# A minibinder along the exposed strand of a DUF4843 protein

An exposed β-strand poses an awkward chemical problem. Its backbone offers hydrogen bonds to almost any partner strand, so recognition must also draw on the surrounding side chains, which here were a mixture of aromatic, aliphatic and polar groups. The target was a DUF4843 domain-containing protein from Flavobacteriales. All structures and outcomes described here were computed predictions, and none was measured at the bench.

Target sequence: MKSSSKFAIIASFFLFISCAESLDFNQIDDYVYKPIFTGSLTYFTVVPADFFDSSGTIQQNSISETTNFDVLQSQFVKENLVKLDLDVAVKNEFNREVTIRVEFLNSNNVTVYTFTPIIIQGSNLNFKYKEEIEISANPSILNTTQVKITAELENTGIQMNLNDPSEFEFKSSVTMYIESSF

Starting binder: QNLDRFGNGKKWKLFLTLSFIFFKPDGTVAASRAVEQEIDSDENYKMLAIFEKLSKKLRRLLFEEIASQ

The predicted pose of the binder on its target:
């Protein structure tokens, strides 16, 4: 196996010999290294106007966007990923409930993992959510190339005010837990 | 990831952090390092490319640290 991290660690081990008692180089293959990678996934802010059609007269009750998410296409990640966590922070200034749906899609736009719907009560300004995914139980997640976010408004029977400056702020990150041996 | 896709125009500072923990066979920590990258949300954000860049940077920093021993 040839990886940049593996070569660097093996070379590093040789350099430490002069500083300590004899080390058994035959045992370095028993070492485990565990990279942890955290990256921003989706950050957005929407206002009530963002849910209205182009005429500004008819409210849509959901909006969706799909964006690229390509880190799981690394062969190193595919081979060694153990767990993936989603972390979400929301500020919901709307006076209604918002449901966020997060889906991982493959390159054919087929859903490979659906996160638990994230339900944020109206006026909750400090909502936090975490979902942990064991890759061994969900191996199809490794085929992910896109993330789709849907924001769905609670149906209260009353449209929001188009000119209301209130915000729905969504911040998310993923953390990948990787285990590799030499 | 295009983080202003809903059209609100807001700009964000995005972060990517790669940390590395190297364990001995007995489960104790042999080495630990972290590298990070911040980008503006209006840049072309490719998570895989940044992951690979940070992995190379981490390898280089580890190698330099050990070579200085």
């Amino acid at each position: 196996m040839k990886s940049s991290s593996k070569f660097a660690i093996i070379a590093s081990f040789f350099l430490f010999i002069s500083c300590a008692e004899s080390l058994d180089f035959n045992q370095i293959d028993d070492y485990v290294y565990k990279p942890i990678f955290t990256g921003s996934l989706t950050y957005f802010t929407v206002v009530p106007a963002d849910f209205f059609d182009s005429s500004g007269t008819i409210q849509q009750n959901s909006i969706s966007e799909t964006t690229n998410f390509d880190v799981l296409q690394s062969q190193f990640v595919k081979e060694n990923l153990v767990k993936l966590d989603l972390d979400v922070a929301v500020k919901n200034e709307f006076n209604r409930e918002v449901t966020i749906r997060v889906e991982f899609l493959n390159s054919n736009n087929v859903t490979v993992y659906t996160f638990t719907p994230i339900i944020i009560q109206g006026s909750n300004l400090n909502f936090k959510y975490k979902e942990e995914i064991e890759i061994s139980a969900n191996p199809s997640i490794l085929n992910t190339t896109q993330v789709k976010i849907t924001a769905e408004l609670e149906n209260t029977g009353i449209q929001m005010n188009l000119n209301d400056p209130s915000e729905f702020e969504f911040k998310s990150s993923v953390t990948m837990y990787i285990e590799s041996s030499f | 990831q295009n983080l202003d896709r809903f059209g609100n125009g807001k700009k964000w500072k995005l972060f990517l952090t790669l940390s590395f923990i190297f364990f001995k066979p007995d489960g104790t920590v042999a080495a630990s390092r972290a590298v990070e990258q911040e980008i503006d949300s209006d840049e072309n954000y490719k998570m895989l490319a940044i992951f690979e860049k940070l992995s190379k940077k981490l390898r280089r920093l580890l190698f330099e640290e050990i070579a200085s021993q």

In the starting model, the binder's first strand paired with the target's backbone from Val32 to Ser40. The binder's N-terminal loop lay across target Tyr43, Phe44 and Glu65, and its helix covered a hydrophobic patch around target Phe37. Each step was compared with the baseline, meaning the best design up to that point. Mutations always refer to the binder.

## The hydrophobic patches and their borders

The first step, Phe6Met + Phe63Ser, was predicted to be neutral, and the baseline stayed as it was. Binder Phe6 had rested against target Phe44, Val46, Ile63, Ser64 and Glu65. Methionine kept most of these neighbours, exchanging target Val46 for Ile149, while binder Asn8 gained a backbone hydrogen bond to target Thr45. A flexible hydrophobic chain seemed able to stand in for the ring. Helix position 63 had no steady target contact with either side chain.

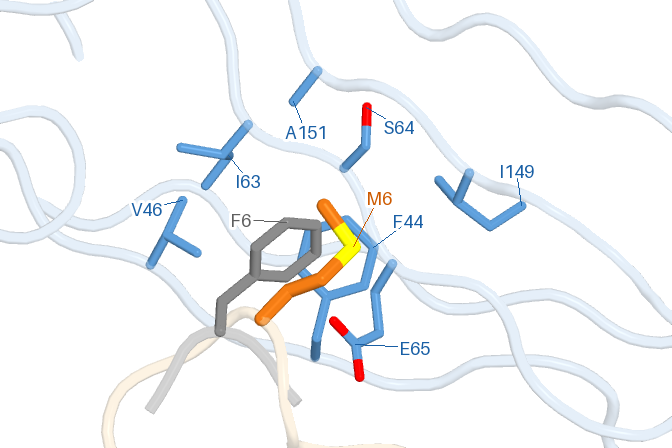
Phe6Met, with the old side chain in gray, the new one in orange, and target residues including Phe44, Val46, Ile63 and Ile149 in blue. In every panel, a dashed line is a polar contact in that particular model; the text counts only contacts that most of the models share.

With Phe51Met + Ile66Thr, computed binding went down sharply. Both sites lay on the binder's helix, where Phe51 had nestled among target Phe37, Val71, Phe76, Val77, Met176 and Ile178, and Ile66 had made no lasting contact. Loss of the broad, rigid ring was the likelier cause, but the mutations were not separated and the variant could not be placed reliably on the target.

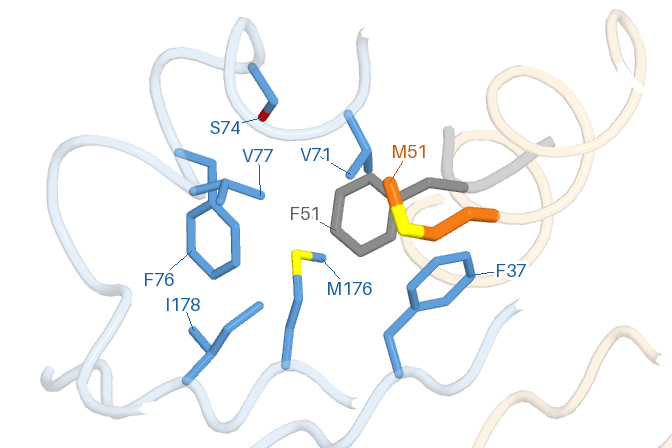
Phe51Met, laid onto the earlier design's pose, among target Phe37, Val71, Phe76, Val77, Met176 and Ile178.

Leu18Ile gave a poorer predicted binder. Leu18, in the binder's pairing strand, had leaned on target Phe37, and the variant had no dependable pose. Isoleucine is just as large but branches closer to the backbone, which suggested that shape mattered here as well as hydrophobicity.

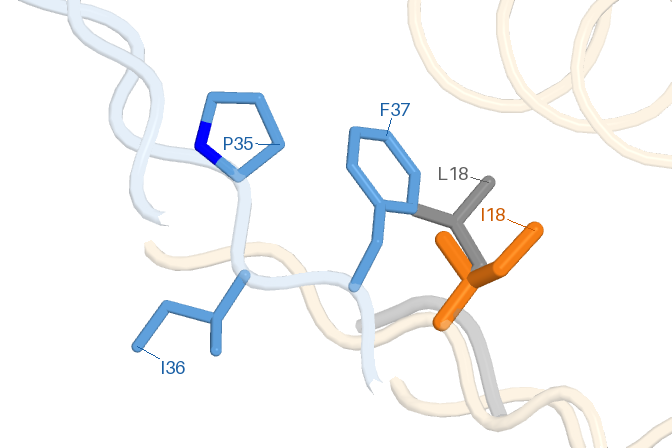
Leu18Ile beside target Pro35, Ile36 and Phe37.

Phe6Tyr + Tyr45Thr underperformed in silico. The first mutation added a hydroxyl to the ring that had lain against target Phe44 and Val46. The second shortened a loop residue that had hydrogen-bonded to the backbone of target Ser40. Either burying a polar group or losing that bond could have been costly, but no convincing complex emerged to distinguish them.

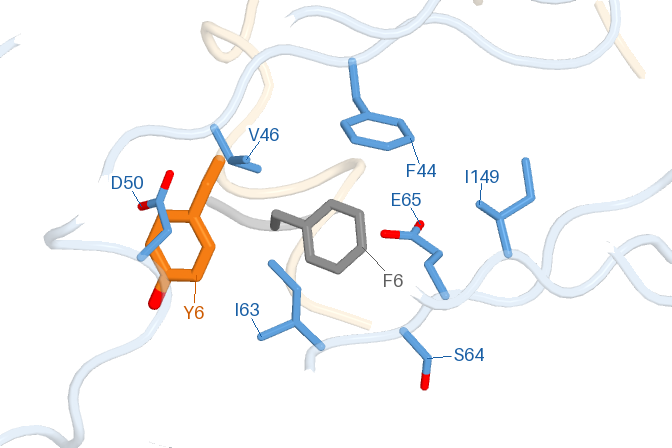
Phe6Tyr near target Phe44, Val46, Ile63 and Glu65.

The pair Leu48Tyr + Gln69Arg was predicted to be deleterious. On the binder's helix, Leu48 had touched target Asp70, Val71 and Ser74, with a backbone hydrogen bond to Asp70, whereas the terminal Gln69 had only grazed target Cys19. Tyrosine may have been too bulky for the leucine's place, although the variant's position was too uncertain to tell.

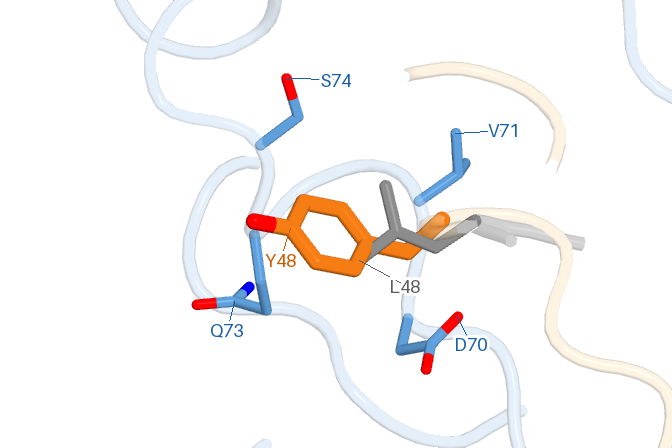
Leu48Tyr with target Asp70, Val71, Gln73 and Ser74.

## The paired strand and its neighbours

Phe15Val + Pro25Val was predicted to bind more weakly, so the starting design remained the baseline. Binder Phe15 had covered target Thr38 and bonded through its backbone to target Ser40. Just beyond the strand, binder Pro25 had sat against target Asp30 and Tyr31. The step removed both an aromatic surface and a restraint on the loop, and without a trustworthy pose neither could be singled out.

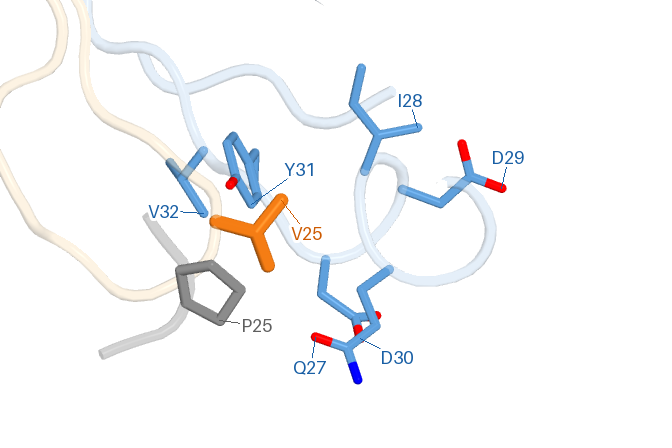
Pro25Val, superimposed on the earlier design's pose, near target Asp30 and Tyr31.

Phe20Gly + Ile21Asp outperformed the start in silico and became the baseline. Local contacts did not explain why: strand position 20 still only brushed target Lys34 and Pro35, and position 21 kept its backbone bond to that lysine. The pose shifted, however. Binder Trp12 gained a hydrogen bond to the backbone of target Tyr43, binder Asn44 gained a backbone hydrogen bond to target Asn68, and binder Leu58 met target Tyr33, while binder Met47 left target Val71. The benefit may have come from this resettling.

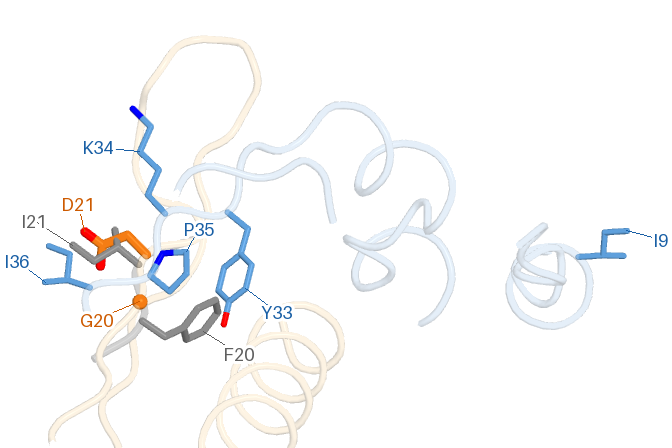
Phe20Gly + Ile21Asp opposite target Tyr33, Lys34, Pro35 and Ile36.

Computed binding fell with Phe23Tyr + Phe51Gln. In the strand, tyrosine preserved the backbone pairing with target Val32 and the contact with target Lys34. On the helix, glutamine still reached target Phe37 and Val71 and hydrogen-bonded to the latter's backbone, but lost target Ser74, Val77 and Met176. Binder Leu48 also lost its bond to target Asp70. A polar amide was probably poor compensation for a ring in such a greasy patch.

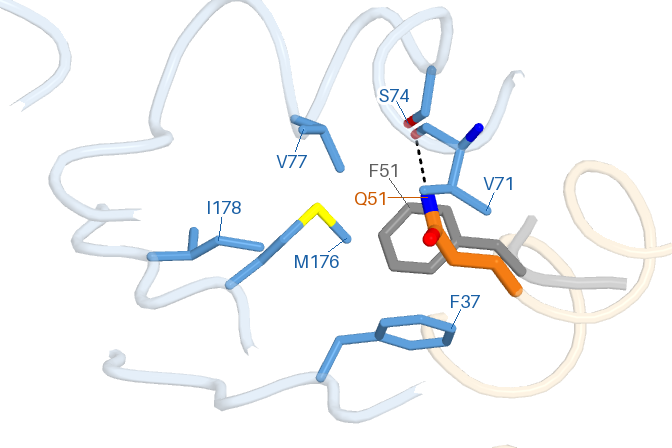
Phe51Gln among target Phe37, Val71, Ser74, Val77 and Met176.

Phe22Val was predicted to bind far more tightly and was carried forward. The strand's phenylalanine had contacted target Tyr31, Tyr33 and Phe182, and valine retained only Tyr31 and Phe182. The pose moved again, bringing binder Leu3 against target Thr42, Glu65 and Thr67, while the recently gained bonds from binder Trp12 and Asn44 disappeared. Since the smaller residue touched less yet did better, the ring had plausibly hindered the seating of the binder as a whole.

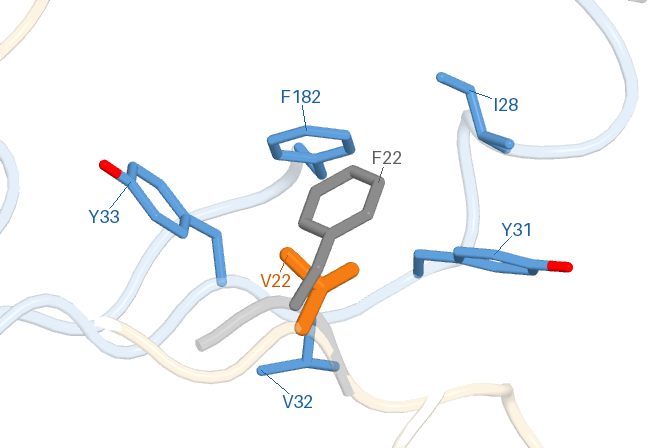
Phe22Val beside target Tyr31, Tyr33 and Phe182.

## The N-terminal loop and the adjoining strand

Asp4Pro + Trp12Tyr was predicted to be beneficial, and both loop mutations entered the baseline. Binder Asp4 had scarcely reached target Tyr43, whereas proline lay against target Thr42, Glu65 and Thr67. Binder Tyr12 kept the tryptophan's contacts with target Tyr43 and Lys171 and traded Glu169 for Phe44. It also hydrogen-bonded to the backbone of target Phe44 and Thr45 and to the Thr45 side chain. At the tip of the loop, binder Gln1 gained bonds to target Glu65 and Asn68. Proline may have stiffened the loop while tyrosine fastened it, but their shares could not be separated.

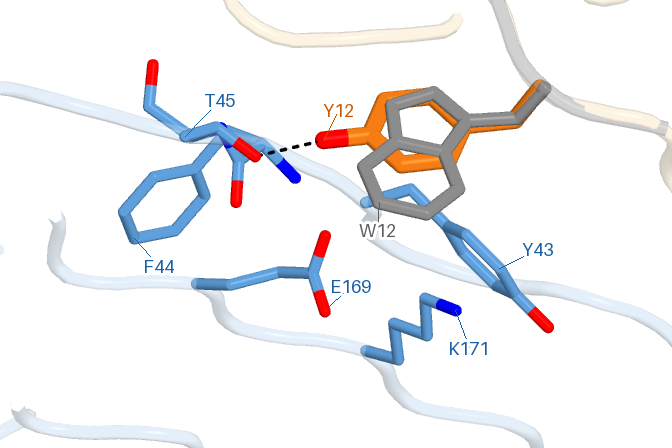
Trp12Tyr with target Tyr43, Phe44, Thr45, Glu169 and Lys171.

Tyr12Phe + Val22Trp made a much poorer predicted binder. Without its hydroxyl, binder residue 12 lost its hydrogen bonds and touched only target Tyr43, and the bonds from binder Gln1 to target Glu65 and Asn68 went too. Tryptophan spread over target Ile28, Tyr31, Tyr33 and Phe182, restoring bulk where trimming had helped. Both mutations could have contributed.

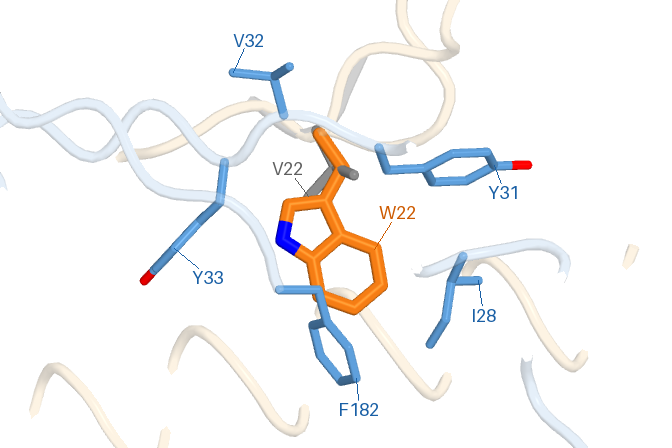
Val22Trp against target Ile28, Tyr31, Tyr33 and Phe182.

On its own, Phe23Tyr left computed binding about level and was not kept. The backbone bond to target Val32 and the packing against target Lys34 were unchanged. Although the baseline had since moved on, this pointed to Phe51Gln as the damaging half of the earlier pair.

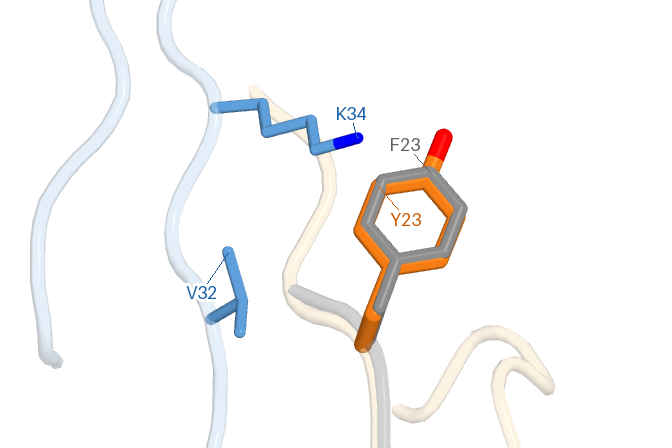
Phe23Tyr next to target Val32 and Lys34.

Leu18Lys was predicted to be strongly deleterious. It put a charged group where the strand's leucine had met target Phe37, and no reliable binding geometry remained. Lysine would probably have had to shed water to occupy that spot. Together with the isoleucine result, this argued for a nonpolar side chain of leucine's particular shape.

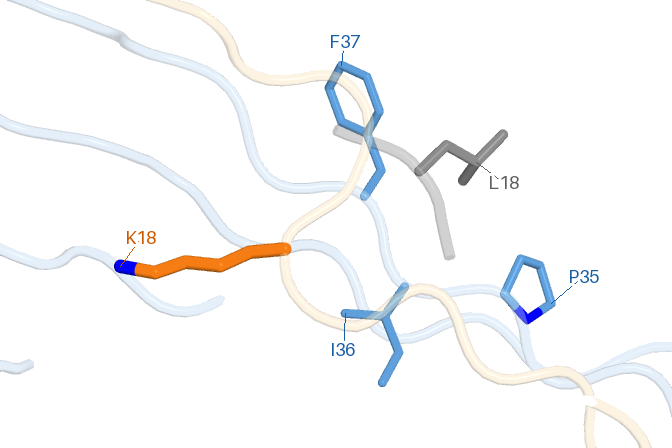
Leu18Lys, laid onto the earlier design's pose, beside target Pro35, Ile36 and Phe37.

Tyr12Gln underperformed the baseline in silico. Glutamine touched only target Tyr43, giving up the packing with target Phe44 and Lys171 and the bonds to Phe44 and Thr45. Binder Gln1 again lost bonds as well. Polarity alone seemed insufficient, perhaps because tyrosine's ring both supplied a packing surface and held the hydroxyl at a suitable distance.

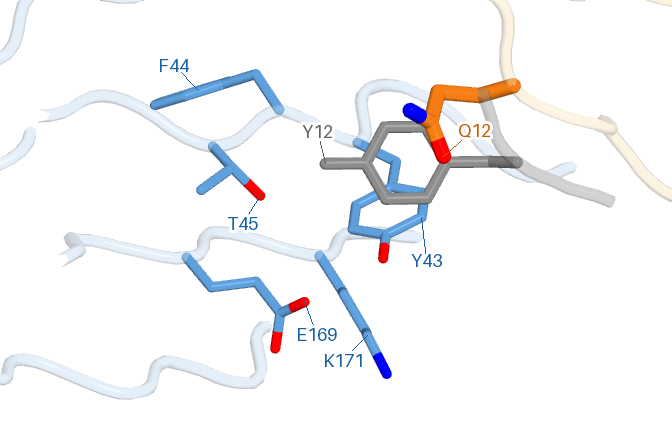
Tyr12Gln near target Tyr43, Phe44, Thr45 and Lys171.

## The helix end and the strand's margins

Leu62Met + Phe63Ala made no appreciable difference to predicted binding, and the baseline stood. At helix position 62, methionine kept target Phe182 but lost Tyr33, which binder Val22 picked up. Binder Phe63 had by now settled against target Ile28 and Phe182, and alanine only skimmed the latter. These contacts appeared to contribute little.

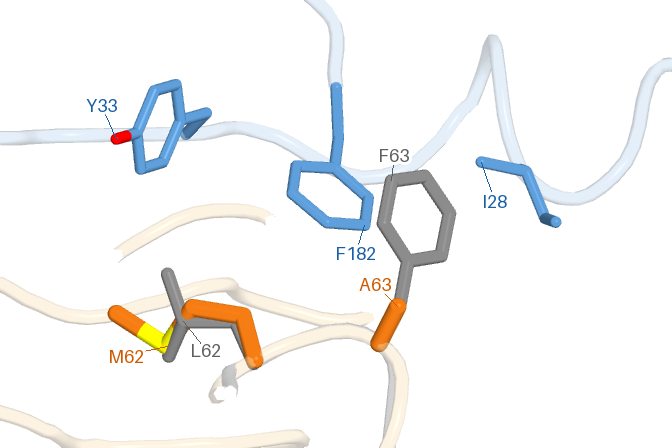
Leu62Met + Phe63Ala with target Ile28, Tyr33 and Phe182.

Phe15Ser + Ser19Val was predicted to be neutral and was not adopted. Both strand positions kept their backbone hydrogen bonds, to target Ser40 and Ile36 respectively, although binder Gln1 lost its bond to target Glu65. In this baseline the two residues engaged the target through the main chain, which probably explained their tolerance.

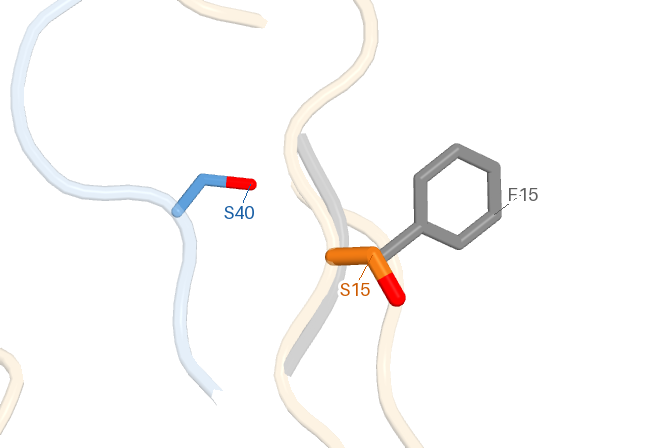
Phe15Ser opposite target Ser40.

With Lys24Trp, computed binding dropped steeply. Both side chains contacted target Tyr31 from the loop after the strand, so the local packing offered no explanation. The distant N-terminal loop rearranged: binder Gln1 lost bonds to target Glu65 and Asn68, binder Leu3 left target Thr42, and binder Pro4 met target Asp50 and Ile63. The added bulk or lost charge may have disturbed the overall fit.

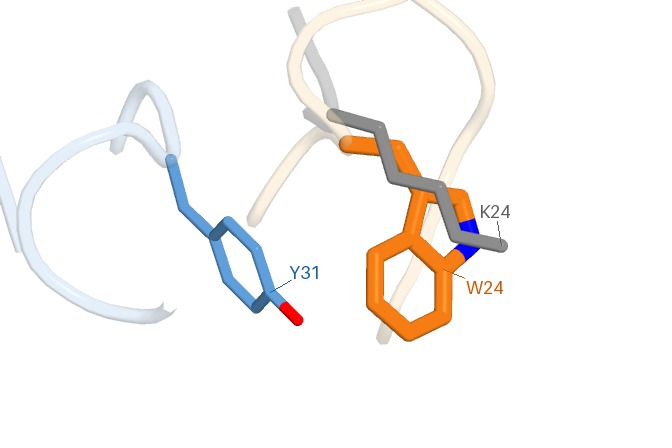
Lys24Trp beside target Tyr31.

## The interface as a whole

The best design carried Asp4Pro + Trp12Tyr + Phe20Gly + Ile21Asp + Phe22Val. It was a far better predicted binder than the start, and its interface was modelled with confidence.

Final binder: QNLPRFGNGKKYKLFLTLSGDVFKPDGTVAASRAVEQEIDSDENYKMLAIFEKLSKKLRRLLFEEIASQ

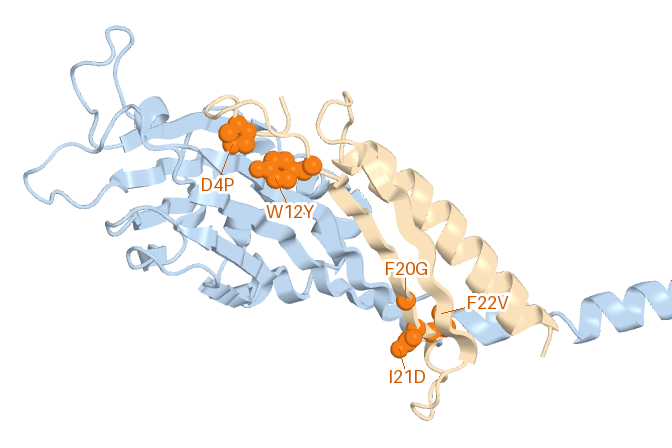
The whole final complex, with the target in pale blue, the binder in pale orange and the side chains that differ from the start as orange spheres.

The predictions favored a binder strand paired with target Val32 through Ser40, supported by hydrophobic packing around target Phe37. Binder position 18 did best as leucine, ahead of isoleucine and far ahead of lysine. Paired mutations also supported phenylalanine at binder position 51 and, less firmly, leucine at 48. In the N-terminal loop, the preferred combination was Pro4 with Tyr12, whose ring and hydroxyl suited target Tyr43, Phe44 and Thr45, alongside a nonpolar residue at binder position 6.

Near target Tyr31, the models favored restraint, with a small valine at binder position 22 and lysine over tryptophan at 24. Binder Gly20 and Asp21 were favored as a pair, while positions 15, 19, 23, 62 and 63 tolerated the substitutions tried in the final background. For predicted binding, the things to avoid were polar or charged groups facing target Phe37, removal of the tyrosine at binder position 12, and large aromatic side chains at binder positions 22 and 24.